# Designing a nanobody against an S4 domain protein

The target is an RNA-binding S4 domain-containing protein from Thermotogales.

Target sequence: MRIDKFLKLSGLIKRRKVSQEMIKAKMVKRNGITLKAGSRISEGDVLEIEFYNKRLKIRVKNLDPKKPEYEVLEETRVWSDSP

Starting nanobody, numbered sequentially along the chain: QVQLVESGGGLVQPGGSLRLSCAASGSDFDISNMGWYRQAPGKQRELVAHISFIEYINYADSVKGRFTISRDNAKNTVYLQMNSLKPEDTAVYYCNEQRRRRGSGGFNPDGRETSWGQGTQVTVSS

The two are predicted to dock like this:
């Protein structure tokens, strides 16, 4: 499954275009390696996703064509929002 | 390079409505966080509303239920719909953009940049 499709169908990102821009901005890693446009993922892959205010580390549980699933391994606050 | 152009401020009576717009240029708007801040005379600038690039929204308690932030990524524009305006909403309203400097790694905190508009005056008075 393409990473941008996975992010949308899993519910992590609402819009596929936003997912594509995140990948272009190097905000997604697979197994510690920054993904490129058009990258595919497999069941069992570990993804790290940058959301500015937090970083998620997830494992891909399945690639169901309608609703792929993941489990959250770690959530880390990485951006202070204090003035 | 990054420019934020605010519009839609003005003078309104209590209970009235205004819609503020902020058009952004020179940025990757689709992955930018946008916000509206305000500053009344003699007070510190305060957050009014914030919308992340994944459309998580946060409001100041004083405006919840009256103000609505939204974004149109096709137009690189963020909006603030202000309803049921009160005299205490009188302030200069500033657009804010949080973005990542092009070429910095997406996980690099040093690549974060903030831009401000010049502000638009909102006055609520009878």
């Amino acid at each position: 499954m393409r990473i941008d499709k996975f992010l949308k169908l899993s519910g992590l990102i609402k819009r596929r275009k936003v997912s594509q821009e995140m990948i272009k901005a190097k905000m997604v890693k697979r197994n510690g390696i920054t993904l490129k446009a058009g990258s595919r993922i497999s069941e069992g892959d570990v993804l790290e996703i940058e959301f500015y205010n937090k970083r998620l580390k997830i494992r891909v549980k399945n690639l169901d064509p309608k609703k792929p699933e993941y489990e959250v391994l770690e959530e880390t606050r990485v951006w202070s929002d204090s003035p | 390079q990054v420019q934020l152009v605010e519009s839609g401020g003005g003078l309104v009576q209590p209970g009235g409505s205004l819609r503020l717009s902020c058009a952004a240029s020179g940025s990757d708007f689709d992955i930018s966080n946008m916000g509206w801040y305000r500053q009344a005379p003699g007070k510190q600038r305060e957050l009014v509303a914030h919308i992340s690039f994944i459309e998580y929204i946060n409001y100041a308690d004083s405006v919840k239920g009256r103000f609505t932030i939204s974004r149109d990524n096709a137009k690189n524009t963020v909006y603030l719909q202000m309803n049921s305006l009160k005299p205490e909403d009188t302030a200069v309203y500033y657009c804010n953009e949080q973005r990542r400097r092009r070429g910095s790694g997406g996980f690099n905190p040093d690549g974060r940049e903030t831009s401000w508009g010049q502000g638009t005056q909102v006055t609520v008075s009878s």

All structures and binding effects described here are computed predictions rather than measurements.

## 1. Positions 31 and 54

Q: What happens when the binder changes isoleucine 31 to valine in CDR1 and isoleucine 54 to threonine in CDR2?

A: The calculation disfavors this candidate relative to the parent, the best design so far. In the parent, Ile31 rests against target Glu21 and Met22 and makes a backbone hydrogen bond to Tyr52, while binder Ile54 meets target Ile13 and Phe51. The candidate has no reliable pose. Both side chains shrink, so either may give up useful packing.

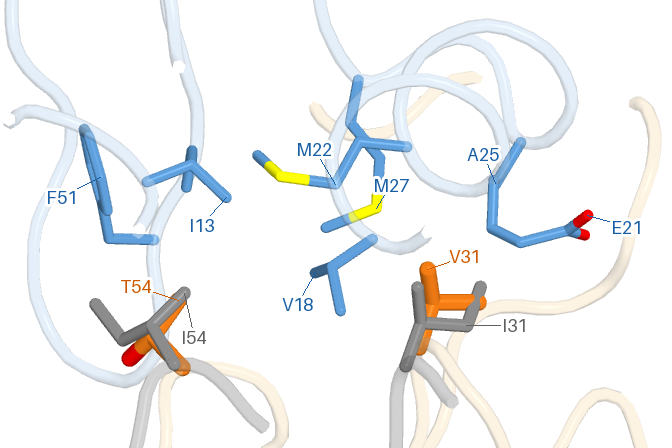
Isoleucine 31 to valine and isoleucine 54 to threonine, with old side chains gray, new ones orange, and target residues including Ile13 and Met22 blue. Throughout, dashed lines are the polar contacts of just the one model drawn; some don't hold up in repeat predictions, and the text doesn't count them.

## 2. Positions 105 and 107

Q: How do glycine 105 to leucine and phenylalanine 107 to tyrosine fare in CDR3?

A: The pair is disfavored. Binder Gly105 only grazes target Ala25, but Phe107 lies across the target's Met27 to Lys29, Glu48 to Ile49 and Glu50, and Arg55. The candidate cannot be placed confidently, leaving lost glycine flexibility and the added hydroxyl as possible causes.

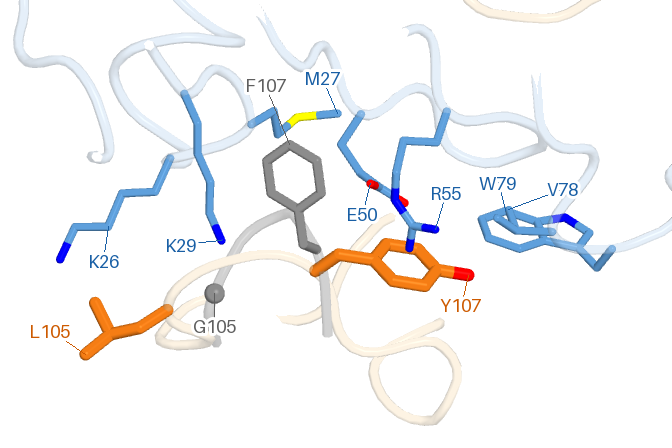
Glycine 105 to leucine and phenylalanine 107 to tyrosine, with target Met27, Glu50 and Arg55.

## 3. Positions 53 and 104

Q: What about phenylalanine 53 to tyrosine in CDR2, with serine 104 to arginine in CDR3?

A: This candidate is disfavored, and its pose is uncertain. The parent's Phe53 nestles among target Val18, Met22, Met27, Phe51 and Tyr52, whereas its Ser104 hardly reaches target Ala25. A hydroxyl may suit that oily patch poorly, though the arginine could also be responsible.

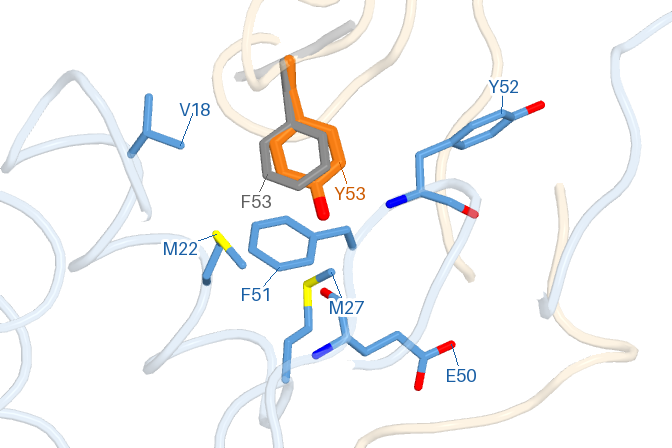
Phenylalanine 53 to tyrosine, with target Val18, Met22 and Phe51.

## 4. Positions 33 and 100

Q: What follows from asparagine 33 to glutamate in CDR1 and arginine 100 to methionine in CDR3?

A: The calculation favors the parent. Both original residues lean on target Tyr52, and no dependable pose emerges after their replacement. Each mutation makes the binder more negative, but their effects cannot be separated.

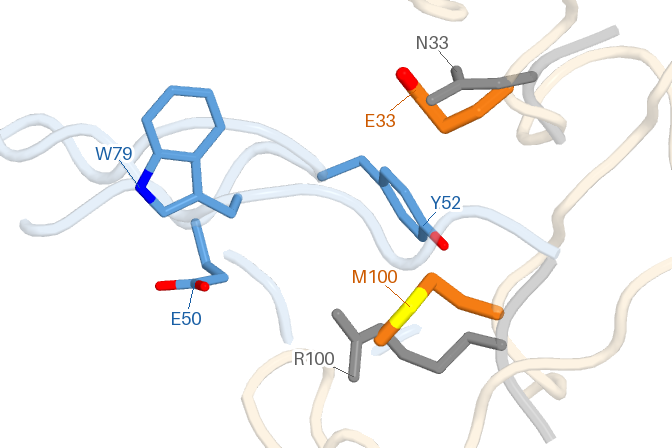
Asparagine 33 to glutamate and arginine 100 to methionine, with target Glu50, Tyr52 and Trp79.

## 5. Position 54

Q: How does isoleucine 54 to phenylalanine compare?

A: It is disfavored. The isoleucine sits against target Ile13 and Phe51, where a rigid ring may be too bulky. Without a trustworthy pose, that remains an inference.

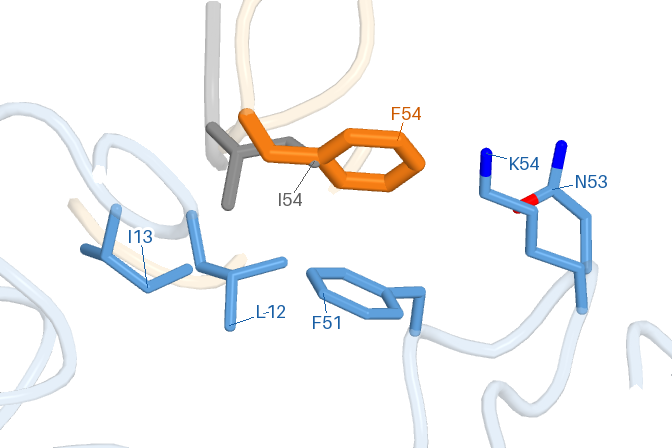
Isoleucine 54 to phenylalanine, with target Leu12, Ile13 and Phe51.

## 6. Positions 104 and 107

Q: What if serine 104 to lysine accompanies phenylalanine 107 to tyrosine?

A: The calculation disfavors the combination and finds no convincing pose. Binder Ser104 is peripheral, while Phe107 covers the target's strands. Tyrosine 107 now appears in two disfavored candidates, which casts suspicion on its hydroxyl without isolating it.

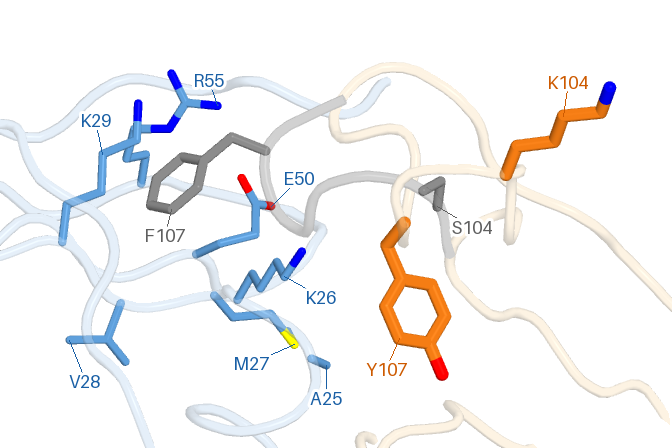
Serine 104 to lysine and phenylalanine 107 to tyrosine, overlaid on the parent's pose with target Ala25, Met27 and Glu50.

## 7. Position 112

Q: What does arginine 112 to tyrosine do in CDR3?

A: The result is roughly neutral, so the parent stays. Arg112 hydrogen-bonds to the backbone of target Val78 and lies against Trp79, whereas tyrosine only skims the surface. New contacts elsewhere, including a salt bridge from binder Arg100 to target Glu50, may offset the losses.

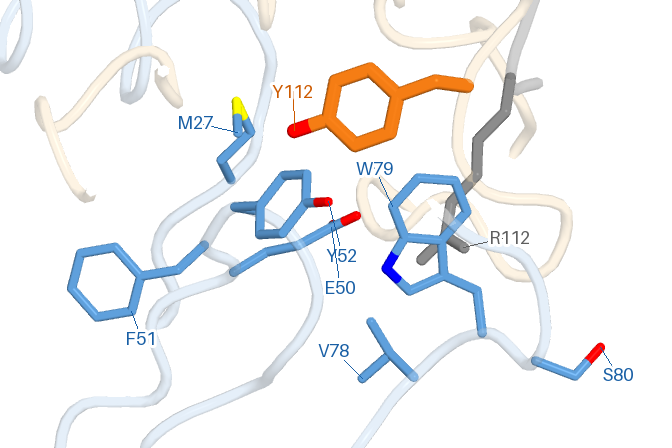
Arginine 112 to tyrosine, with target Tyr52, Val78 and Trp79.

## 8. Position 112

Q: And arginine 112 to glutamate?

A: This mutation is disfavored, with no reliable pose. Glutamate's side chain cannot donate the hydrogen bond to target Val78. Since tyrosine also loses that bond and is tolerated, the negative charge is the likelier problem.

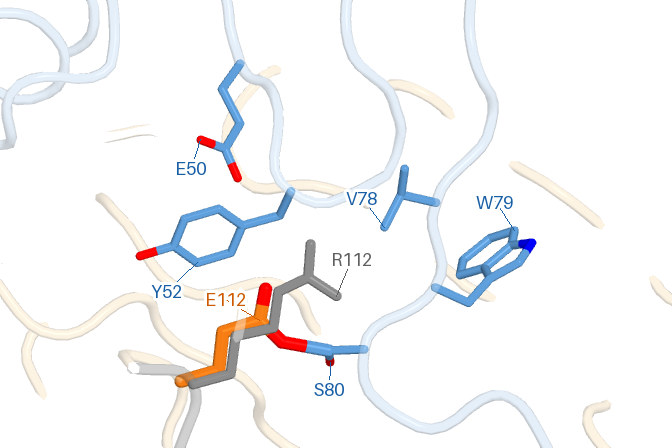
Arginine 112 to glutamate, with target Glu50, Val78 and Trp79.

## 9. Position 54

Q: How does isoleucine 54 to asparagine fare?

A: The calculation strongly favors it, and it becomes the parent. Asn54 keeps contact with target Ile13, gives up Phe51, and hydrogen-bonds to the backbone of Leu12 and Lys14. Its small amide appears to satisfy backbone groups that a hydrocarbon cannot, outweighing a lost hydrogen bond between binder Gly106 and target Ala25.

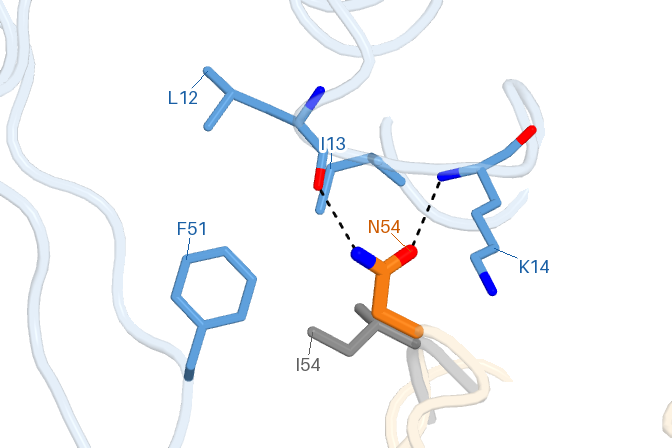
Isoleucine 54 to asparagine, with target Leu12, Ile13 and Lys14.

## 10. Position 107

Q: What is the effect of phenylalanine 107 to leucine?

A: Leucine is disfavored. Of the ring's broad footprint on the target, only the Glu50 contact survives, and binder Gly106 loses its backbone hydrogen bond with target Lys26. Hydrophobicity alone seems insufficient where a flat ring can span neighboring strands.

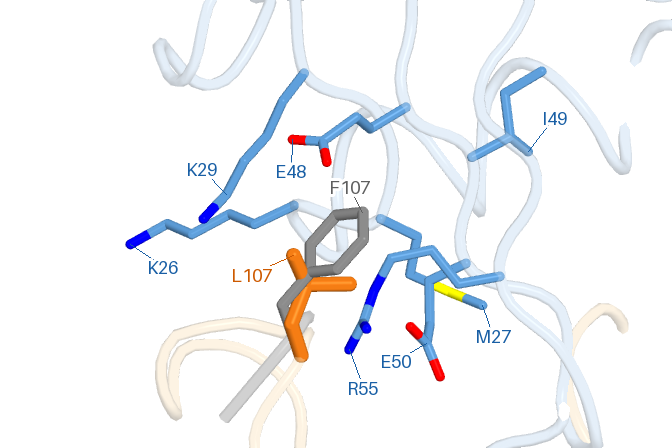
Phenylalanine 107 to leucine, with target Lys29, Glu50 and Arg55.

## 11. Position 50

Q: What comes of histidine 50 to arginine in CDR2?

A: The candidate is disfavored. His50 has no steady partner in the parent, while arginine gains a salt bridge and a hydrogen bond with target Asp81. However, backbone hydrogen bonds from binder Ile31 to target Tyr52 and from binder Phe107 to target Arg55 disappear, which may cost more than the new bridge returns.

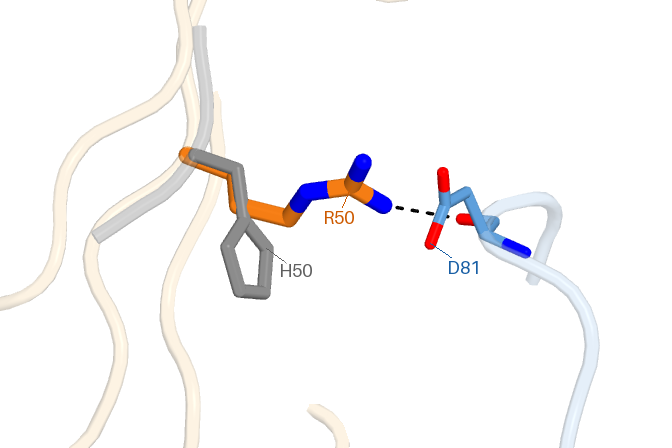
Histidine 50 to arginine, with target Asp81.

## 12. Position 98

Q: How does glutamine 98 to asparagine compare in CDR3?

A: The calculation has no clear preference, and the parent is kept. Gln98 contacts target Trp79, but the shorter amide merely brushes Tyr52. As the pose shifts, target Tyr52 gains contact with binder His50 and loses hydrogen bonds with binder Ile31 and Arg100, apparently an even trade.

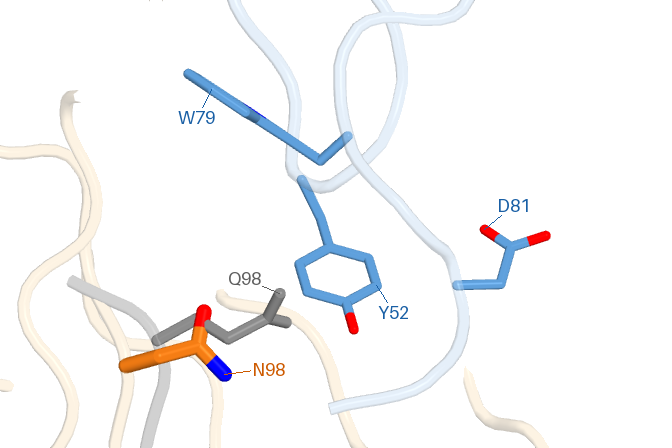
Glutamine 98 to asparagine, with target Tyr52 and Trp79.

## 13. Position 53

Q: What happens with phenylalanine 53 to lysine?

A: It is strongly disfavored, and no credible pose remains. Phe53 fills the hydrophobic patch around target Val18, Met22 and Phe51. Lysine removes the ring and would probably bury a charge there.

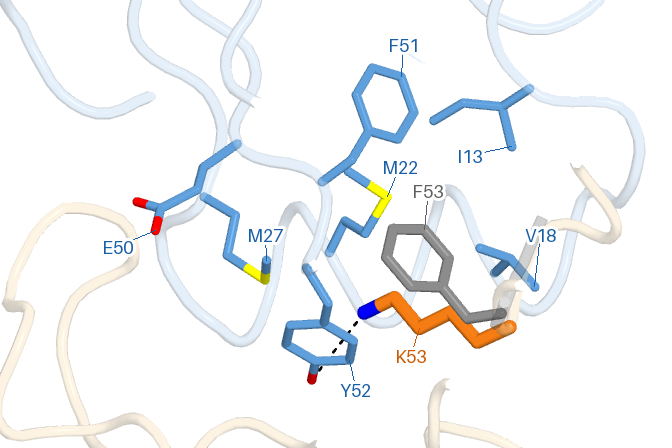
Phenylalanine 53 to lysine, with target Val18, Met22, Met27 and Phe51.

## 14. Positions 100 and 107

Q: What about arginine 100 to asparagine with phenylalanine 107 to tryptophan?

A: Strongly favored by the calculation, both mutations pass into the new parent. Arg100 engaged target Tyr52, whereas Asn100 hydrogen-bonds to target Glu50, Trp79 and the Tyr52 backbone. Binder Trp107 covers the same residues as phenylalanine with a larger ring, though several backbone hydrogen bonds are lost, including its own to target Arg55. The gain could come from the polar network, the ring or both.

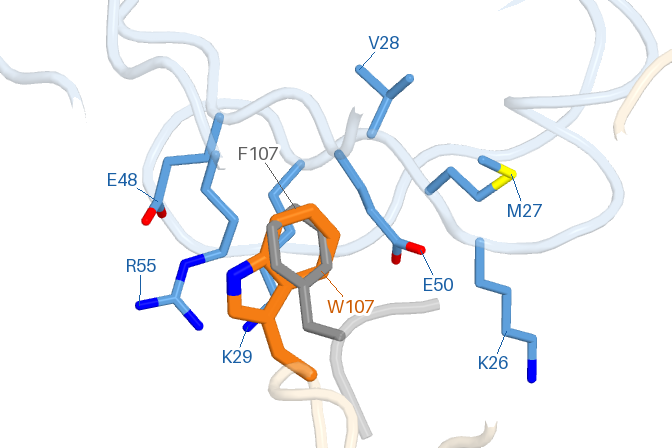
Phenylalanine 107 to tryptophan, with target Met27, Lys29, Glu50 and Arg55.

## 15. Positions 50 and 54

Q: How do histidine 50 to arginine and asparagine 54 to phenylalanine fare together?

A: The calculation strongly disfavors them and settles on no firm pose. In this parent, His50 touches target Tyr52, and Asn54 bonds to the target backbone as a phenyl ring cannot. Each incoming residue is disfavored alone in an earlier parent, so both may contribute.

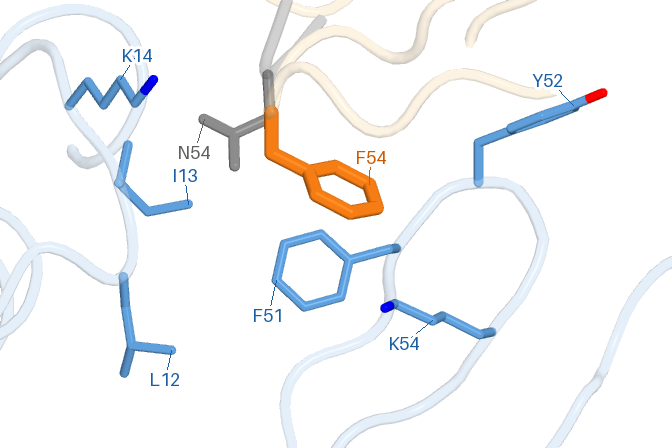
Asparagine 54 to phenylalanine, with target Leu12, Ile13 and Lys14.

## 16. Positions 54 and 112

Q: What follows from asparagine 54 to glutamate with arginine 112 to tyrosine?

A: This pair is strongly disfavored. Binder residue 54 abandons the target's Leu12 and Lys14 backbone for Phe51 and Tyr52. In this parent, Arg112 forms a salt bridge with target Asp81 and contacts Tyr52, Asn53 and Trp79; tyrosine retains only the bond to the Tyr52 backbone and adds contact with Ser80. Either loss could matter, since tyrosine's earlier neutrality need not carry over.

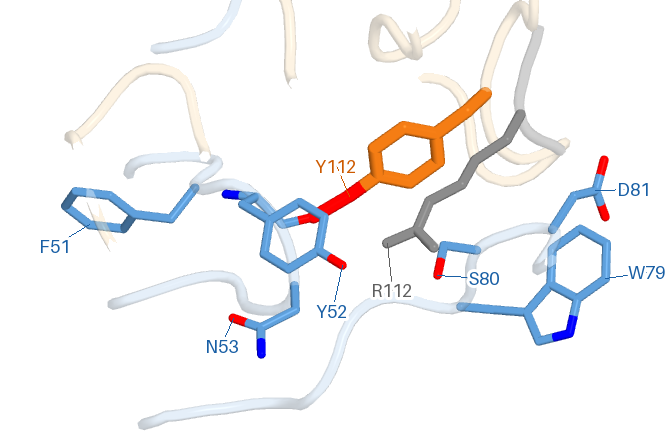
Arginine 112 to tyrosine, with target Tyr52, Ser80 and Asp81.

## 17. Position 56

Q: What does tyrosine 56 to aspartate do in CDR2?

A: The mutation is favored and carried forward. Tyr56 only grazes target Phe51, and aspartate has no steady target partner, so direct contacts do not explain the gain.

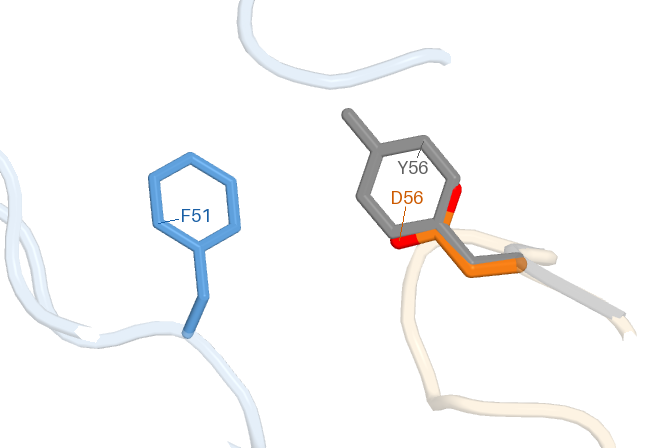
Tyrosine 56 to aspartate, with target Phe51.

## What the predictions favor

The best design overall, strongly favored over the start, combines isoleucine 54 to asparagine, tyrosine 56 to aspartate, arginine 100 to asparagine and phenylalanine 107 to tryptophan.

Final sequence: QVQLVESGGGLVQPGGSLRLSCAASGSDFDISNMGWYRQAPGKQRELVAHISFNEDINYADSVKGRFTISRDNAKNTVYLQMNSLKPEDTAVYYCNEQRNRRGSGGWNPDGRETSWGQGTQVTVSS

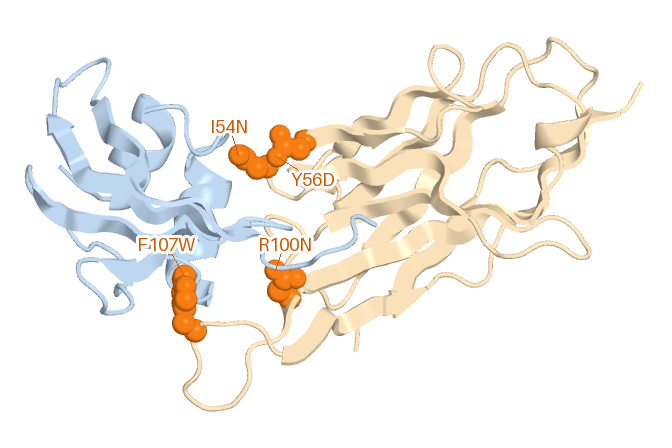
The final complex, with the target pale blue, the binder pale orange and the mutated side chains as orange spheres.

The predictions favor two aromatic anchors on the binder: phenylalanine at 53 for the target's hydrophobic patch, and a broad ring at 107 across its strands. They also favor small amides that reach the target's backbone, with Asn54 beside target Leu12 and Lys14, and Asn100 beside target Tyr52. Binder Asn100 and Trp107 are supported only as a pair. Arginine at 112 adds contacts with target Tyr52 and Trp79, and aspartate at 56 is preferred for unclear reasons.

The binder changes to avoid, by these calculations, are lysine at 53, phenylalanine at 54, leucine at 107, glutamate at 112 and arginine at 50. Tyrosine at either aromatic anchor is also suspect, although it is tested only alongside other mutations.